# Fitting a minibinder to a helix-turn-helix protein

How do you cover a greasy patch of protein surface without stranding the polar groups around it? Hydrophobic side chains gain from being buried, while charges and amides need either water or a bonding partner. This site, on a helix-turn-helix domain-containing protein from Gammaproteobacteria, sets both kinds side by side.

Target sequence: MTESNLFELVQLIKSAAGDPSAMTDAIWEAGYRQPERTAEEAAQITIDTFLCCNSFDMPTEFWPRNYDSVLQNELMKAVGGEDGELLGADLKTIASNVINAGFSKEATNG

Starting minibinder, 81 residues: SSSSKKLLKRGLELAEKFPGMPPEIIYFFLEIFQEIIPNLTEEEEEKIEKLIEEGKKGKGKSPKEVFLEVVKIFLKHEEKQ

Modelled complex:
């Protein structure tokens, strides 16, 4: 249920002590995923992710290595906001943004 | 179709401009395009799958070389549709 997901997300975010990478890892390890994308959507988001990596001159060793890493990058964007504006925000606000980005656990049970 | 050609062209441009693109991403793109492009023949699919498999094993062709060869197959197929 969405209510139990929100509560769990708040606890996971709280445990990460304000570190967006730790938030992302905790949420991902707990099984939160976005709905499955169409092939066209998956290609598009992957292209956009790599264009962004290039525009910021990111060293290539830090580029996402595979599609799962592209999806984890989407989660990191959800916890930090587009320009990092959610860093330091209320934990419920961050958790709500993660849910609004489409992350849930319901696909894990079937 | 027009949208699959557009995505294929964008993927090709990305692979050509960014030599640091991870091999798993390159192969992911090829697998996605194989799914998007309709009516690939069994011959085309087998040829593509062999190229990808041999590339993953490091047998002579770099991921970029495999990408370019498979894209040629996709473009030739699209011309006949």

All structures and outcomes here are computed rather than measured, so real binding may differ.

The binder meets the target with helix 1, helix 2 and the loop between them. Each variant is made from, and compared with, the best design so far, called the current lead. Mutations are always in the binder.

## 1. F18M

Binder F18, in the loop, rests against target L51, N54 and W63. What happens when F18M trades its ring for a flexible chain?

Prediction: The mutation is tolerated, with no clear gain, so the starting design remains the current lead. Methionine reaches the same residues, which suggests that an aromatic ring is not essential here.

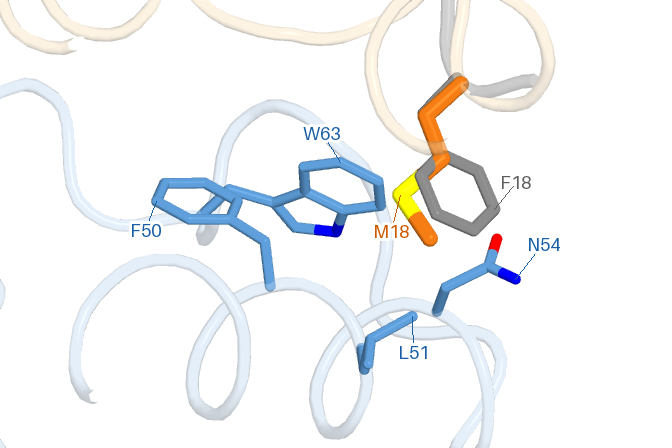
F18M beside target F50, L51, N54 and W63, with the old side chain gray, the new one orange and target residues blue. The close-ups each come from a single predicted structure, whose polar contacts are dashed; the text goes by what most predictions agree on, which may be fewer bonds.

## 2. F18N, E24V and F29Y

Binder F18 touches target L51, N54 and W63. On helix 2, E24 meets target N66, and F29 covers target A43, T46 and I47. How do F18N, E24V and F29Y fare together?

Prediction: Computed binding goes down sharply, and the binder has no reliable placement. Burying a tyrosine hydroxyl or removing a charge could be costly, but the effects cannot be separated.

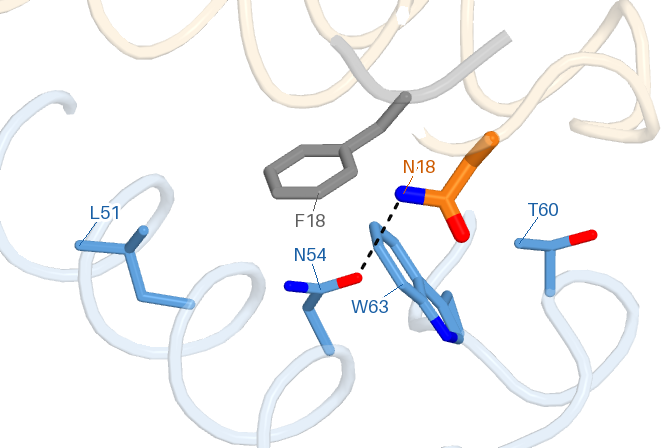
F18N with target L51, N54, T60 and W63.

## 3. I32P

Binder I32, in helix 2, lies over target A39, A42 and A43. What does I32P do to this contact?

Prediction: It is expected to hurt badly. No dependable bound structure emerges. Proline lacks the backbone hydrogen that a helix uses for bonding, so it probably distorts this stretch of the binding face.

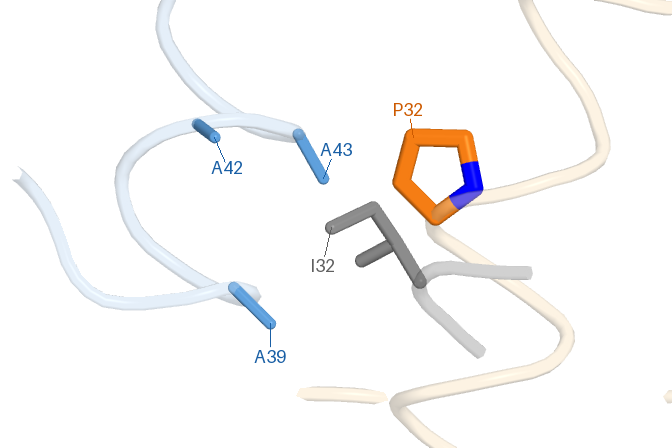
I32P with target A39, A42 and A43.

## 4. E24Q

Binder E24 sits against target N66. E24Q keeps its shape and removes its charge. Does the charge matter?

Prediction: The variant is inferior by the score. Glutamine still touches N66, while binder L7 gains target Q44 and binder F18 loses target L51. A negative charge may be useful because the target's positive R65 lies close by.

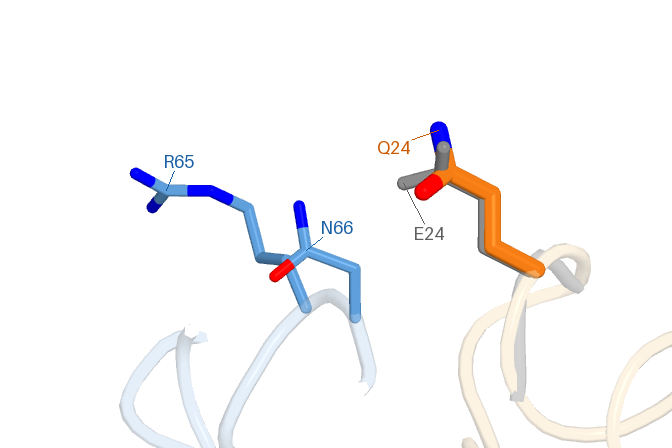
E24Q near target R65 and N66.

## 5. P22M

Binder P22, in the loop, nestles against target F50 and R65. How does the longer side chain of P22M affect the fit?

Prediction: Computed binding goes down, and the binder's position becomes uncertain. Methionine is also hydrophobic, so the missing ingredient may be proline's compact shape or its stiffening of the loop.

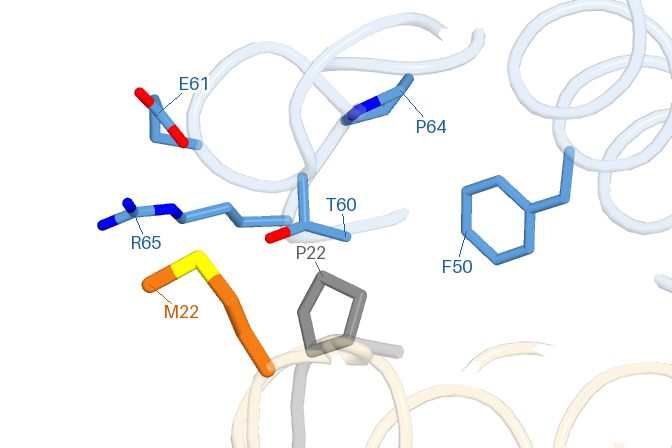
P22M with target F50, T60, E61, P64 and R65.

## 6. L14W

From helix 1, binder L14 contacts the hydrophobic cluster of target I47, F50 and L51. What follows when L14W adds a large ring system?

Prediction: The mutation is predicted to be severely damaging. No trustworthy complex results, perhaps because tryptophan is too bulky for the space between the helices.

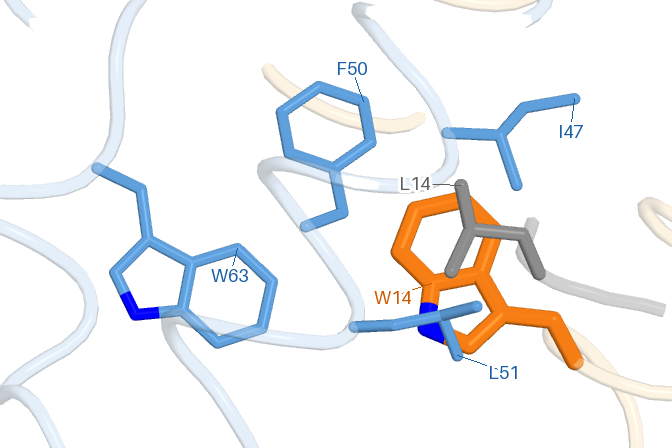
L14W with target I47, F50, L51 and W63.

## 7. L14V

L14V instead shortens the leucine that meets target I47, F50 and L51. How does the site respond to less bulk?

Prediction: Computed binding is essentially unchanged, and the current lead stays. Valine keeps I47 and L51 but loses F50, and binder F28 parts from target A42. This position seems to accept shrinking more readily than growth.

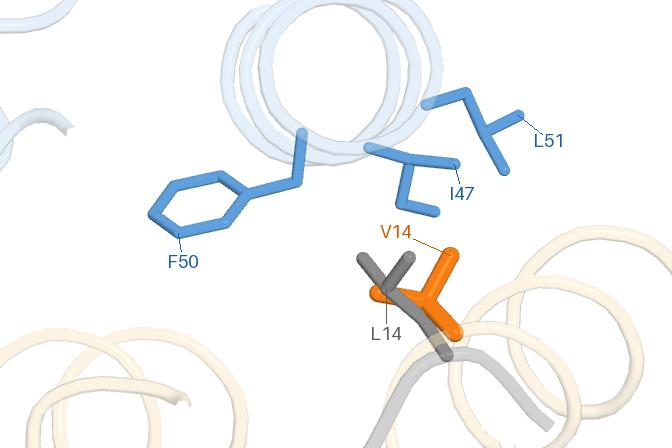
L14V with target I47, F50 and L51.

## 8. E35Y

Binder E35, late in helix 2, touches only target A39. What comes of offering that alanine an aromatic neighbor through E35Y?

Prediction: The change is expected to hurt. The binder cannot be placed with confidence, and the modest original contact does not explain why.

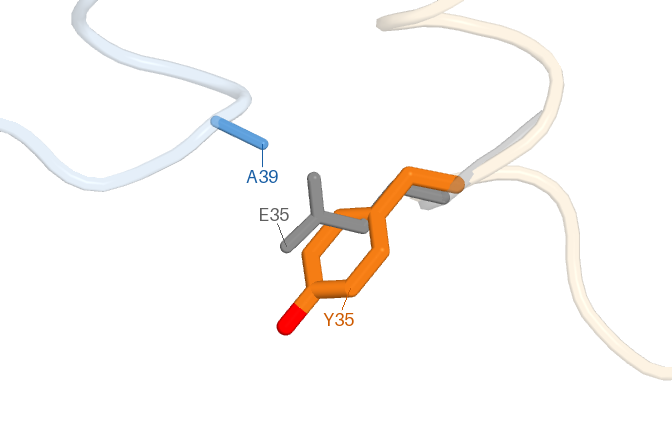
E35Y beside target A39.

## 9. F29L

Binder F29 presses against target A43, T46 and I47. F29L keeps the position hydrophobic but makes it smaller. Which side chain suits this surface?

Prediction: Computed binding goes up markedly with leucine, and this variant becomes the current lead. L29 keeps the same partners. Binder L7 gains target Q44, and binder F18 exchanges target L51 for F50. Binder R10 loses its hydrogen bond to Q44, and binder M21 leaves F50. Leucine may let the helices settle together more comfortably, though the contacts alone do not explain so large a gain.

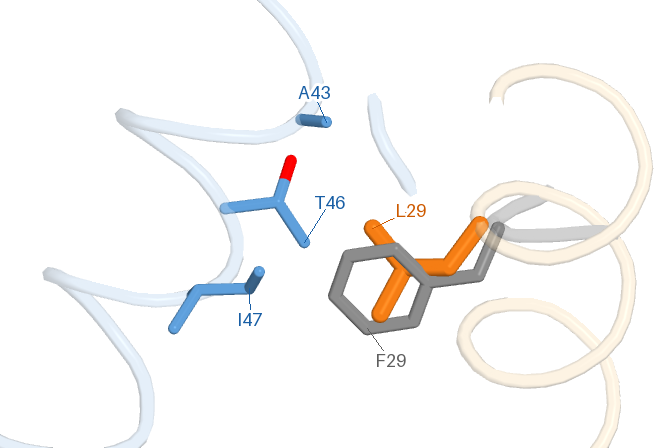
F29L with target A43, T46 and I47.

## 10. L7G

In the current lead, binder L7 on helix 1 spans target E40, A43, Q44 and I47. What happens when L7G removes its side chain?

Prediction: By the score, the variant is inferior. Glycine only grazes I47. Lost hydrophobic cover is a likely cause, and glycine's flexibility may also loosen the helix.

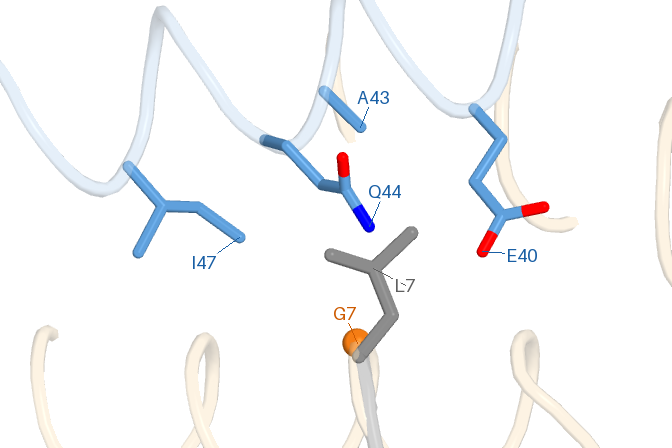
L7G with target E40, A43, Q44 and I47.

## 11. F28Y

Binder F28, in helix 2, leans on target Y67. Does the hydroxyl added by F28Y make a difference?

Prediction: It is predicted to be damaging. Tyrosine still meets Y67, so the contacts offer no clear reason. One possibility is that the hydroxyl sheds water without finding a bonding partner.

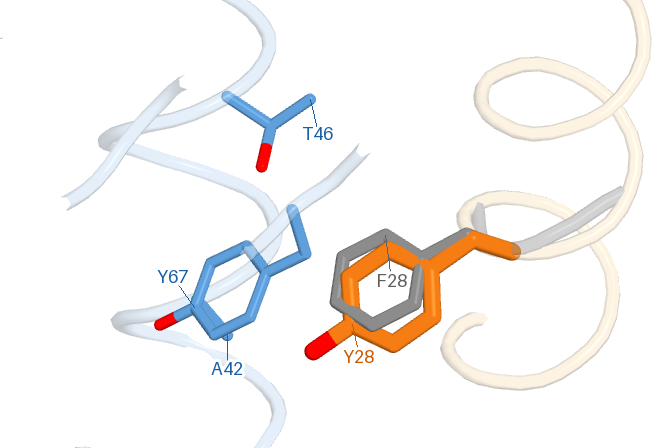
F28Y with target A42, T46 and Y67.

## 12. I25T, F28M and I32L

Along binder helix 2, I25 touches target T46, F50, R65 and N66, F28 touches target Y67, and I32 covers target A39, A42 and A43. How do I25T, F28M and I32L work together?

Prediction: Computed binding drops steeply. T25 now meets target F50 and W63, M28 meets target F50, R65 and N66, and L32 meets target A42, A43 and T46. Binder E24 gains a salt bridge to R65, but binder L14 loses target I47, and binder F18 and P22 lose F50. A small polar threonine may cover this hydrophobic region poorly, although no mutation is tested alone.

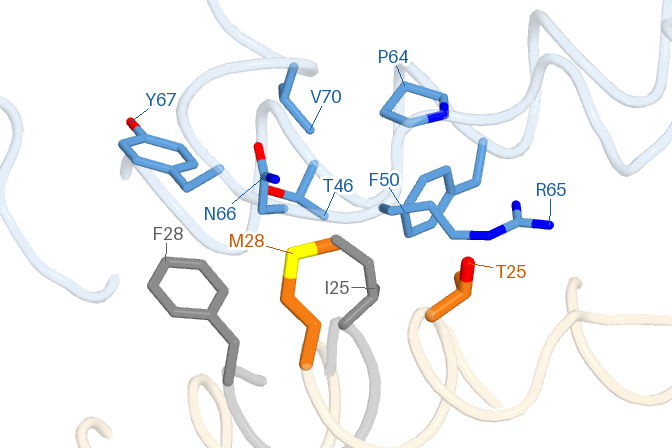
I25T and F28M with target T46, F50, P64, R65, N66, Y67 and V70.

## 13. I32V

I32V trims one carbon from the isoleucine facing target A39, A42 and A43. Does so small a change register?

Prediction: It is expected to help, and the variant becomes the current lead, carrying F29L with it. Of those alanines, valine keeps only A43. Elsewhere, binder P22, E24 and I25 gain target T60, R65 and W63, respectively. Binder L14 loses target I47, and binder F18 and P22 lose target F50. The shorter side chain appears to let the binder reseat itself toward the target's loop.

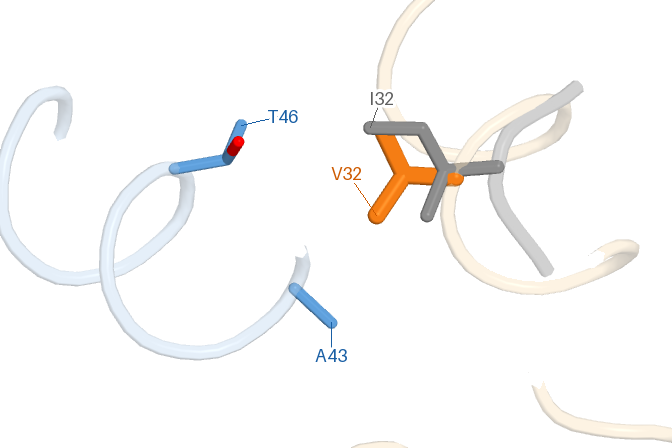
I32V with target A43 and T46, the old binder overlaid on the new pose.

## 14. F18N, F28L and E35P

Binder F18 now touches target N54, T60 and W63. Binder F28 lies among target T46, F50, P64, R65, N66, Y67 and V70, while binder E35 just brushes target A39. What is the joint effect of F18N, F28L and E35P?

Prediction: The combination is superior by the score, and all three mutations enter the current lead. N18 forms a hydrogen bond with N54 while keeping T60 and W63. L28 retains T46, F50, N66 and Y67, and P35 still only skims A39. Binder L14 gains N54 and W63, and binder M21 gains W63. Meanwhile, binder L7 loses target E40 and A43, and binder R10 loses a salt bridge to target D48.

The new hydrogen bond or a neater leucine fit could contribute, but neither is isolated. Proline may be easier to accommodate here than at position 32 because it is nearer the helix's end. F18N also appears in variant 2, so a combination's outcome is no verdict on each member.

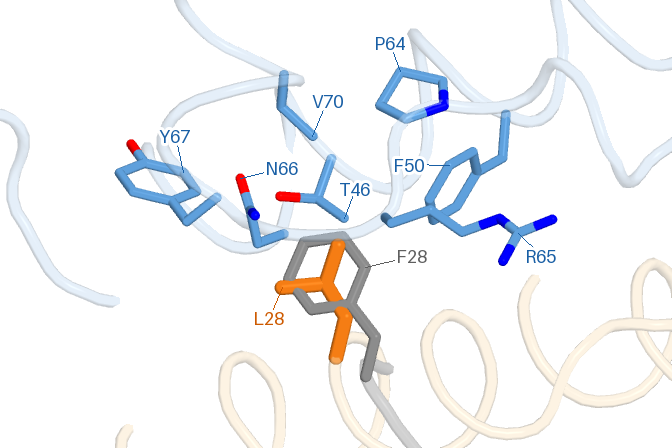
F28L with target T46, F50, P64, R65, N66, Y67 and V70.

## 15. N18H, L28K and L29A

Binder N18 bonds to target N54 and touches T60 and W63. Binder L28 contacts target T46, F50, N66 and Y67, and binder L29 now rests on F50 too. Where do N18H, L28K and L29A take the design?

Prediction: Together they are expected to hurt greatly, and the current lead stands. No convincing bound arrangement is found. Lysine may bring a charge onto hydrophobic surface near target R65, alanine may leave a gap, and histidine may disturb the hydrogen bond.

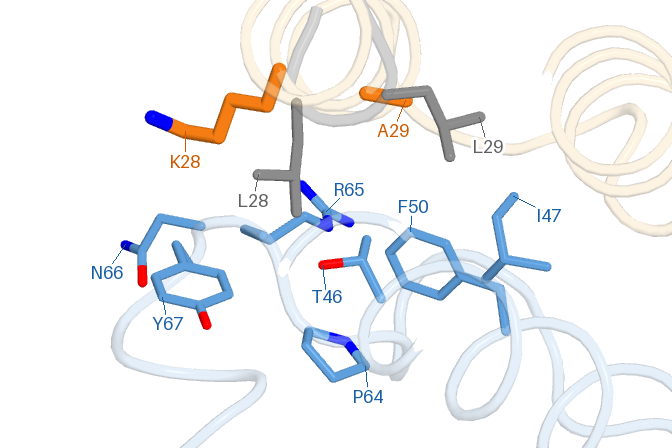
L28K and L29A overlaid on the earlier design's pose, with target T46, I47, F50, P64, R65, N66 and Y67.

## 16. R10F, I25F and F33L

Binder R10, on helix 1, lies along target I47 and L51. On helix 2, I25 meets target F50, W63 and R65, and F33 meets target I47. What results when R10F, I25F and F33L redistribute the aromatic rings?

Prediction: The variant is far inferior by the score and is not kept. F10 holds only I47, F25 adds target P64, and L33 makes just a glancing contact with target A43. Binder L7 trades I47 for target E40, and binder L14 loses target N54 and W63. The new rings may displace helix 1, or the smaller L33 may leave I47 poorly covered.

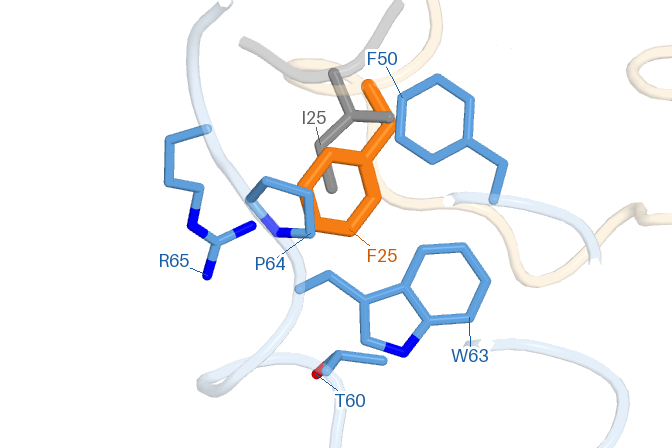
I25F with target F50, T60, W63, P64 and R65.

## What this target wants

The best design overall is variant 14, which carries F18N, F28L, F29L, I32V and E35P. Its computed binding is far better than the start's, and its interface is modelled with confidence.

Final sequence: SSSSKKLLKRGLELAEKNPGMPPEIIYLLLEVFQPIIPNLTEEEEEKIEKLIEEGKKGKGKSPKEVFLEVVKIFLKHEEKQ

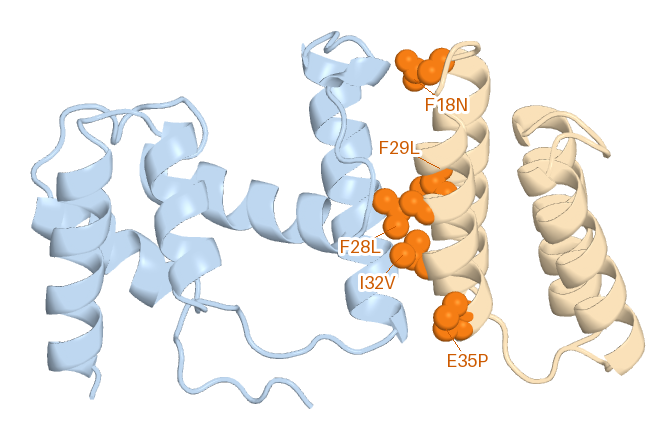
The final complex, with the target pale blue, the binder pale orange and side chains that differ from the start as orange spheres.

The predictions favor moderately sized hydrophobic side chains at the center. Binder L14, I25, L28 and L29 surround target F50, binder L7 and F33 cover target I47, and binder V32 fits against target A43 and T46. Leucine at 29 and valine at 32 have the clearest support, since each improves computed binding as a single mutation.

At the rim, they favor proline at binder position 22 and a negative charge at 24, which ends in a salt bridge with target R65. Binder S3 and N18 form hydrogen bonds with target E40 and N54, respectively, though their separate value is untested.

They disfavor glycine at binder position 7, tryptophan at 14, tyrosine at 28 or 35, and proline at 32. On this surface, a compact hydrophobic fit with matched polar edges is expected to serve better than added bulk.